A binder at this site on the DUF3299 domain-containing protein from Paracoccaceae had to cover greasy valine and leucine side chains while satisfying the charges and backbone groups between them. Burying a leucine is usually favorable, but burying an unpartnered charge is costly. The structures and binding effects described here came from predictions, not measurements.

Target sequence: MTTTEPAFLDFDELYSKVGVLGLEFSPRLAELAGQRVRMQGYLAPAHHGEPGPLVLTRAPFAGCSDCGSGHDWPDDSVFVFPTAAQPEFAPGKLTEVEGVLEYGSLRLADPDVLSLVRLRDAAWQDR

Starting nanobody: EVQLVESGGRLVRTGGSLRLSCAASGFTFSTYNTGWFRQAPGKEREVVAAIFSDDGSTYHADFVKGRFTISRDNAKNTVYLQMNSLKPEDTAVYYCAASEVEYRTGRKVIAYWGQGTQVTVSS

Predicted complex (target, then binder):
Amino acid sequence: MTTTEPAFLDFDELYSKVGVLGLEFSPRLAELAGQRVRMQGYLAPAHHGEPGPLVLTRAPFAGCSDCGSGHDWPDDSVFVFPTAAQPEFAPGKLTEVEGVLEYGSLRLADPDVLSLVRLRDAAWQDR
Amino acid sequence: EVQLVESGGRLVRTGGSLRLSCAASGFTFSTYNTGWFRQAPGKEREVVAAIFSDDGSTYHADFVKGRFTISRDNAKNTVYLQMNSLKPEDTAVYYCAASEVEYRTGRKVIAYWGQGTQVTVSS
């Protein structure tokens, strides 16, 4: 049963290091790209009050005046694109997200931000 | 198609000099932070030097300060690494890299790597 589950991807596995030129993608991302993976973290909307992509973070996103604007997200944030069903999520609650792993620079139109790691066709459950 | 192509690596004697070149196609270096890395056999890849697009400032690792100089020629879309006073421990494959910047946040990711050019320094 568990041998058919998607691989778990930890936030520590996204990047191999951060240097003077920035983040380096880990080889783990290349291994898993295009496959469904599971990640665990905290969901928040990428825009305040907007439907659309969510952001999965390692720790609860603390309240700040610009936390929903999309320009202050942690470097290891992951964008989450829900399935068409748009399931509800509980902000601040630890959540397991499953989706198709995509990585690389992609400029999103809304919000206008450079996305690095993404989970597509995503679904989730509370932990 | 975006490509970075390094050239100029060869065998040189200790104390010699060498200039590496990295030519870009499919994008303009002047809008990207760029740099040189090296990897010796059995060692982790390490940053050697960088040049930043926002102000043209440079970074050089301590182990190459005074010996290596990074520069950029925007007209040729090429980044260079001038290597002087070469030592056997400089023997490595040298890689060119370019990073994208999240323009809303200023955060950086290395998006492109070259295939590498071998530098060998003999005694």

Numbering is sequential along each chain, not an antibody scheme. At the start, the binder's framework and its CDR2 and CDR3 loops surrounded target Leu21, while CDR3 paired backbones with target Leu23.

## Mutant 1

In CDR3, tyrosine 103 to aspartate with arginine 104 to lysine left predicted binding about unchanged. Binder position 103 lost its packing on target Arg107 and hydrogen bond to target Asp112, while Lys104 settled against target His71. Either the tyrosine mattered little or the lysine compensated. The starting design was kept.

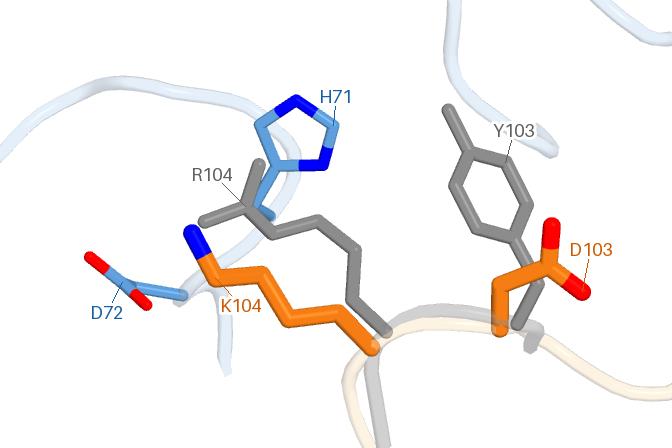
Tyrosine 103 to aspartate and arginine 104 to lysine near target His71 and Asp72, with old side chains gray, new ones orange and target residues blue. Only one of the repeated predictions is pictured each time, with dashes for its possible hydrogen bonds; the text goes by what most predictions agree on, which may be fewer bonds.

## Mutant 2

Phenylalanine 52 to leucine in CDR2 and serine 99 to phenylalanine in CDR3 lowered predicted affinity. Binder Phe52 had only grazed the target, whereas Ser99 had touched target Leu21 and hydrogen-bonded to its backbone. Phenylalanine's side chain cannot make that bond, a plausible cause, though no reliable complex emerged.

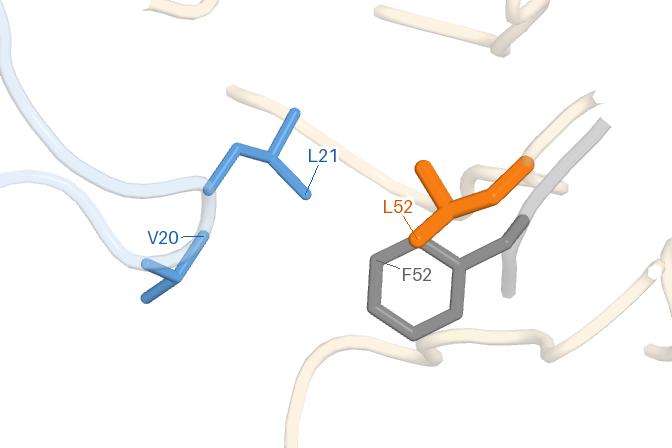
Phenylalanine 52 to leucine beside target Val20 and Leu21.

## Mutant 3

Tyrosine 103 to lysine with isoleucine 110 to lysine, both in CDR3, ranked lower. Binder Ile110 had rested on target Leu21 and Glu24 while pairing backbones with Leu23. A charge may have suited that spot poorly, but the mutant's placement was uncertain.

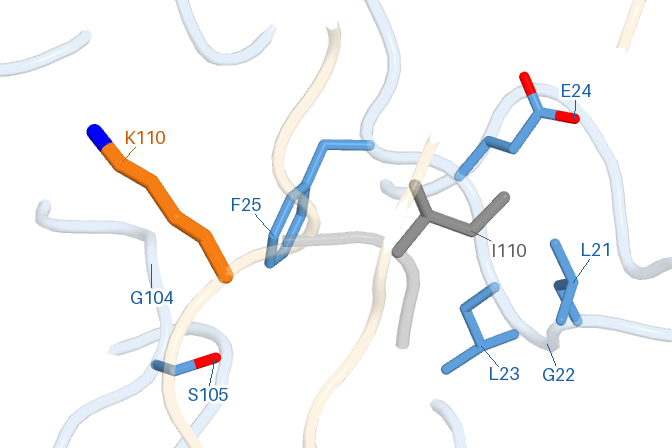
Isoleucine 110 to lysine, overlaid on the earlier pose near target Leu21, Leu23 and Glu24.

## Mutant 4

Asparagine 33 to tyrosine in CDR1 improved predicted binding, giving the best design so far. The asparagine had skimmed target Leu21, and the ring merely skimmed Val20 and Leu21. The benefit may have been indirect: binder Glu102 gained a salt bridge with target Arg107, and binder Lys108 reached target Gly22.

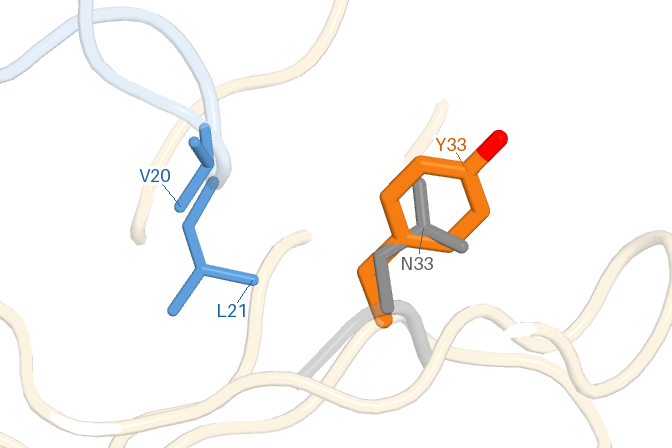
Asparagine 33 to tyrosine beside target Val20 and Leu21.

## Mutant 5

With threonine 34 to methionine in CDR1 and arginine 104 to tyrosine, predicted affinity was higher, and both were carried forward. Binder Arg104 had hydrogen-bonded to the backbone of target Asp112; Tyr104 bonded to that residue and also packed against target His71. Position 34 stayed peripheral, but binder Tyr33 now leaned on target Leu21, and binder Lys108 bonded to target Val20's backbone. Tyrosine's pairing of ring and hydroxyl may have helped, although neither replacement was isolated.

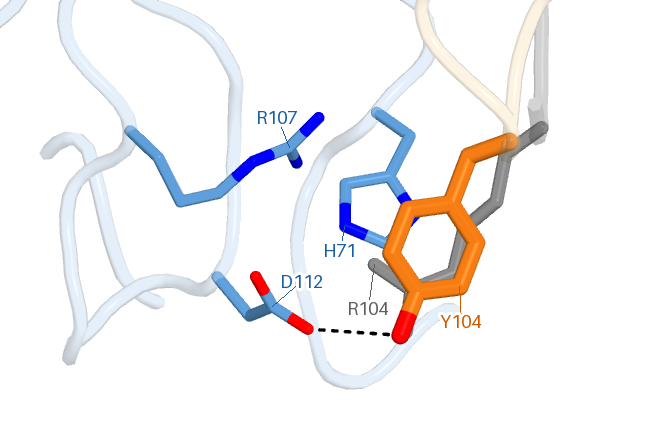
Arginine 104 to tyrosine among target His71, Arg107 and Asp112.

## Mutant 6

Glutamate 102 to tryptophan and valine 109 to leucine, both in CDR3, had a strongly negative predicted effect. Tryptophan removed the charge that had paired with target Arg107, and leucine enlarged a side chain nestled against target Leu23, Phe25 and Leu116. Without a dependable model, either could have been responsible.

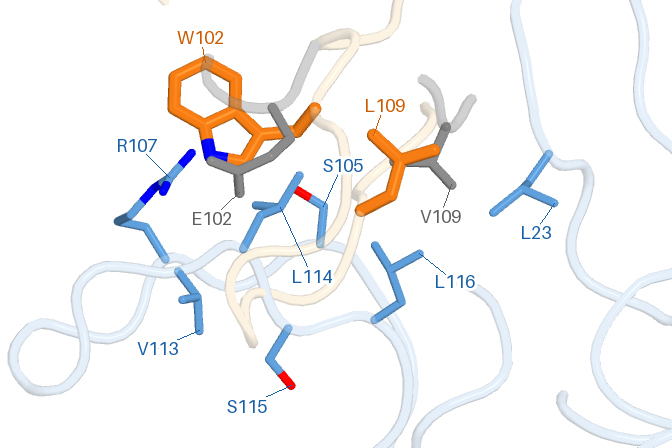
Glutamate 102 to tryptophan and valine 109 to leucine, overlaid on the earlier pose near target Leu23, Arg107 and Leu116.

## Mutant 7

Serine 99 to lysine with neighboring glutamate 100 to isoleucine ranked far lower. The original side chains had hydrogen-bonded to target Leu21 and Ser105, respectively. No convincing arrangement was found, but isoleucine offers no polar group, and lysine probably crowded target Leu21.

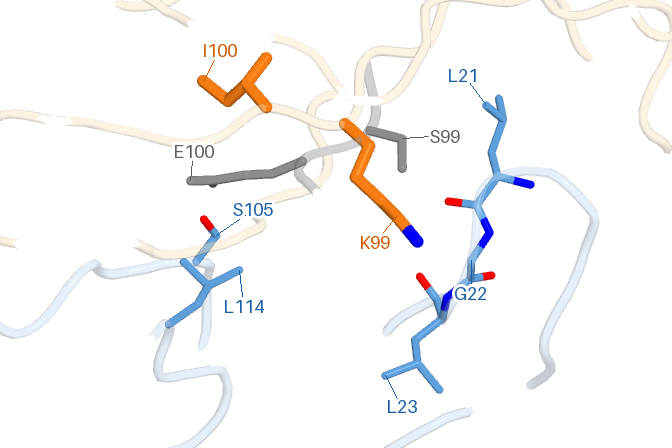
Serine 99 to lysine and glutamate 100 to isoleucine, overlaid on the earlier pose near target Leu21 and Ser105.

## Mutant 8

Serine 99 to glutamate plus tyrosine 103 to lysine greatly reduced predicted binding and left the geometry unresolved. Binder Tyr103 had no persistent contact in the best design so far, so suspicion fell mainly on trading serine's hydroxyl for a charge beside target Leu21.

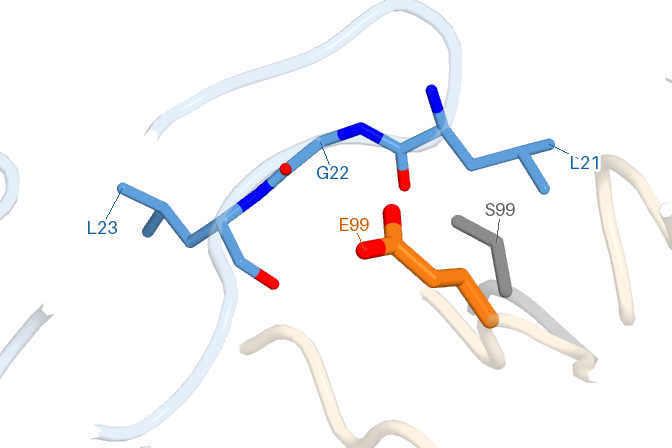
Serine 99 to glutamate, overlaid on the earlier pose near target Leu21, Gly22 and Leu23.

## Mutant 9

Glutamate 102 to aspartate ranked about the same and was not adopted. The shorter acid kept the salt bridge with target Arg107 and packing on target Leu114, but lost a hydrogen bond to that leucine's backbone. The bond therefore seemed dispensable.

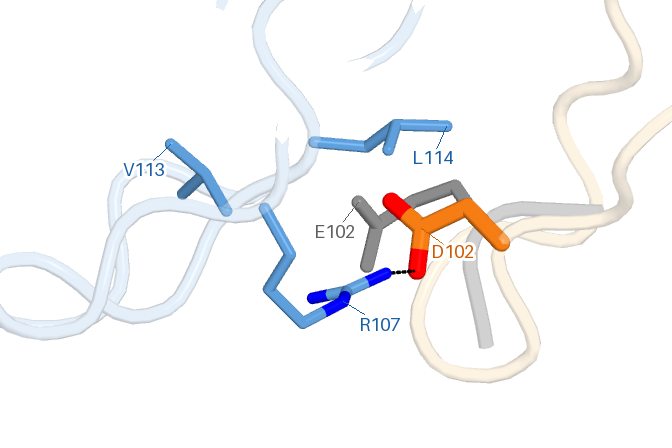
Glutamate 102 to aspartate beside target Arg107 and Leu114.

## Mutant 10

Tyrosine 103 to leucine with isoleucine 110 to glycine was far inferior by the score. Glycine removed the side chain covering target Leu21 and Glu24, and may have loosened the backbone paired with target Leu23. The mutant could not be placed reliably, and the new leucine's share was unknown.

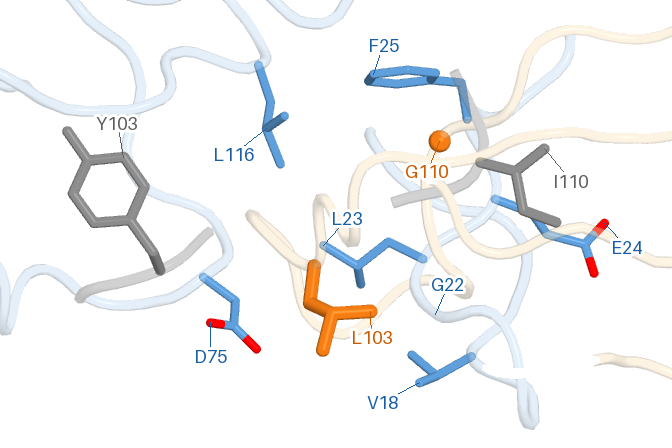
Tyrosine 103 to leucine and isoleucine 110 to glycine, overlaid on the earlier pose near target Leu23, Glu24 and Asp75.

## Mutant 11

After alanine 50 to threonine in CDR2 and serine 99 to tyrosine, predicted affinity was much lower. Both small binder residues had pressed against target Leu21. Added bulk plausibly denied that leucine room, though no trustworthy structure showed this.

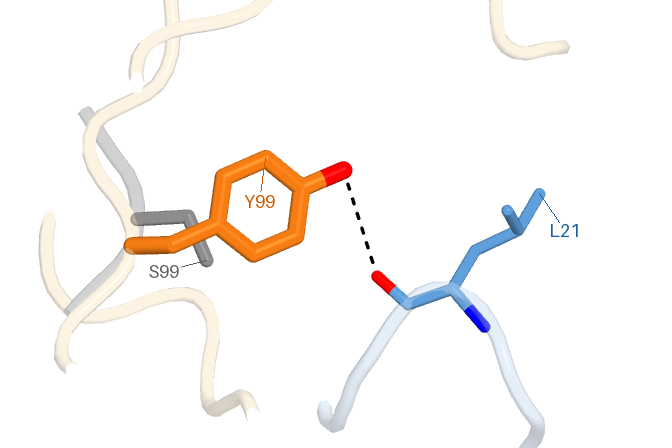
Serine 99 to tyrosine beside target Leu21.

## Mutant 12

Tyrosine 104 to phenylalanine and alanine 111 to glycine, both in CDR3, sharply reduced predicted binding. Phenylalanine lacked tyrosine's hydroxyl for bonding to target Asp112. Binder Ala111 had only brushed target Ser105, but glycine could have made the loop floppier. The uncertain model supported neither explanation over the other.

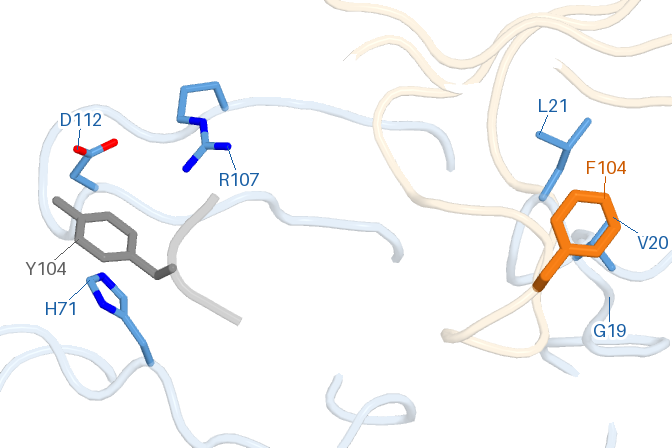
Tyrosine 104 to phenylalanine, overlaid on the earlier pose near target His71, Arg107 and Asp112.

## Mutant 13

Glycine 35 to aspartate in CDR1 with serine 99 to isoleucine ranked far lower, with no settled binding mode. Both binder positions had bordered target Leu21, Gly35 only marginally. A new charge, extra bulk or the loss of serine's hydrogen bond could each have hurt.

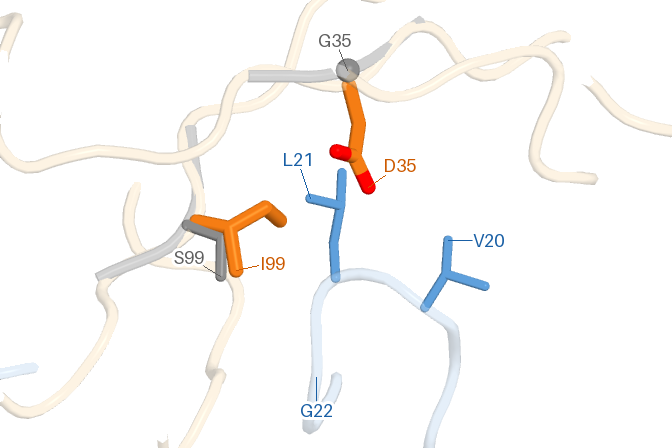
Glycine 35 to aspartate and serine 99 to isoleucine, overlaid on the earlier pose near target Val20 and Leu21.

## Mutant 14

For glycine 35 to glutamine with glutamate 102 to methionine, the predicted effect was strongly negative. Methionine could not keep the salt bridge with target Arg107, and glutamine may have crowded target Leu21. No credible complex was available to distinguish these causes.

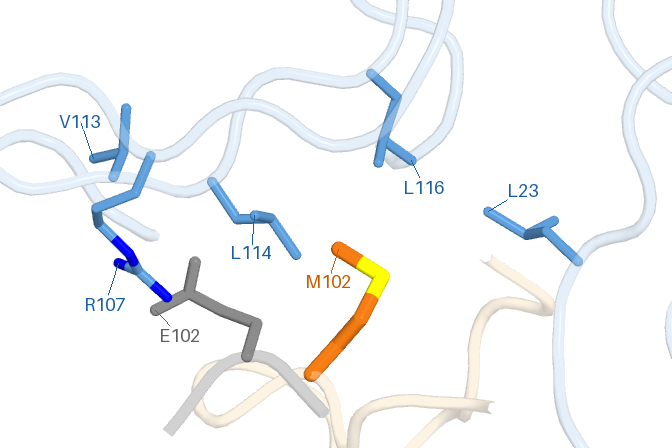
Glutamate 102 to methionine, overlaid on the earlier pose near target Arg107 and Leu114.

## Mutant 15

Tyrosine 33 to asparagine with glutamate 102 to aspartate ranked higher and became the best design so far. Binder Asp102 held target Arg107 and Leu114, again without the backbone hydrogen bond, while binder positions 33 and 108 stopped packing on target Leu21. These contacts did not explain the gain. Since aspartate alone had been neutral and tyrosine had earlier helped, position 33's preference seemed to depend on the surrounding sequence.

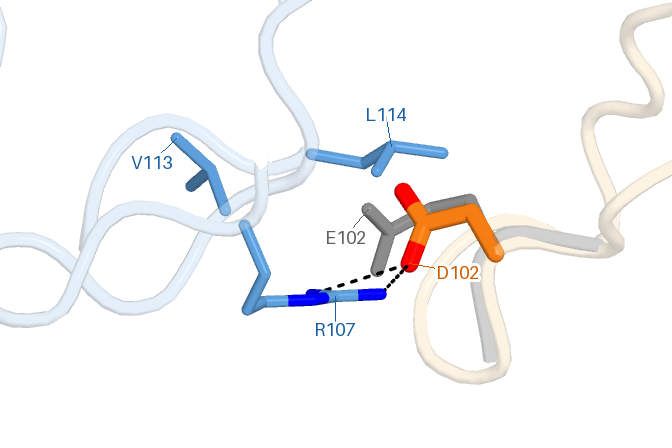
Glutamate 102 to aspartate with target Arg107, Val113 and Leu114.

## Mutant 16

Serine 99 to glutamate with lysine 108 to arginine in CDR3 was far inferior by the score and gave no reliable complex. Binder Lys108 had hydrogen-bonded to the backbones of target Val20 and Leu23. Arginine preserved its charge, making glutamate beside target Leu21 the likelier cause, as in mutant 8.

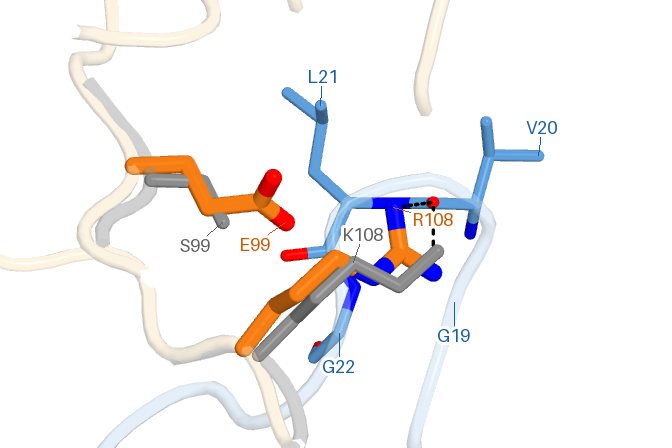
Serine 99 to glutamate and lysine 108 to arginine near target Val20 and Leu21.

## Mutant 17

Serine 99 to threonine lowered predicted affinity. Threonine kept both the packing and the hydrogen bond with target Leu21, but binder Lys108 lost its bond to target Val20's backbone. Even one extra methyl group apparently disturbed the fit around this loop.

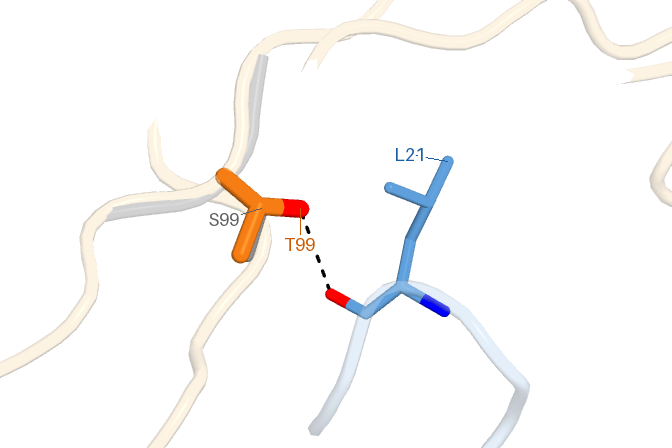
Serine 99 to threonine beside target Leu21.

## What the target wanted

Mutant 15 was the overall best, ranking far higher than the start, with moderate confidence in its predicted interface. It carried threonine 34 to methionine, glutamate 102 to aspartate and arginine 104 to tyrosine, with position 33 back to asparagine.

Final sequence: EVQLVESGGRLVRTGGSLRLSCAASGFTFSTYNMGWFRQAPGKEREVVAAIFSDDGSTYHADFVKGRFTISRDNAKNTVYLQMNSLKPEDTAVYYCAASEVDYYTGRKVIAYWGQGTQVTVSS

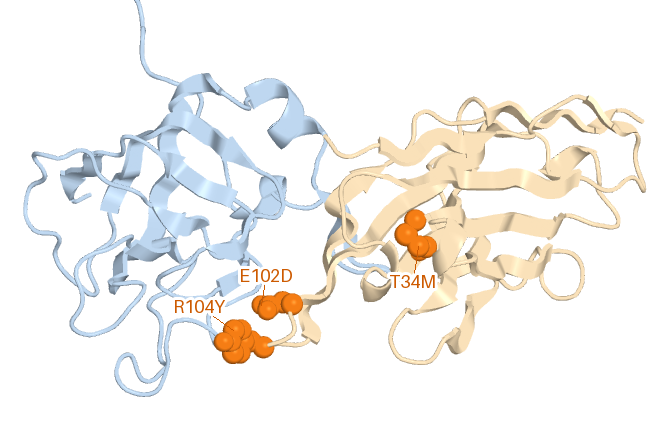
The final complex, with the target pale blue, the binder pale orange and side chains differing from the start as orange spheres.

The predictions favored a close fit around target Leu21, built from binder Phe37, small Ala50, hydrophobic Ile110 and the compact hydroxyl of Ser99, with aromatic Phe52 and Tyr59 covering target Val20. Binder Lys108 and Ile110 paired backbones with target Leu23, while Val109 met the adjoining hydrophobic patch.

Around that core, they favored polar partners: binder Glu100 for target Ser105, either acid at 102 for target Arg107, and tyrosine at 104 for target His71 and Asp112. The binder's own Arg107, never varied, paired with target Asp75.

The predictions most consistently disfavored enlarging binder Ser99. On the weaker evidence of paired replacements, they also argued against adding a side chain at 35, removing the acids at 100 or 102, losing the hydroxyl at 104, and placing lysine or glycine at 110.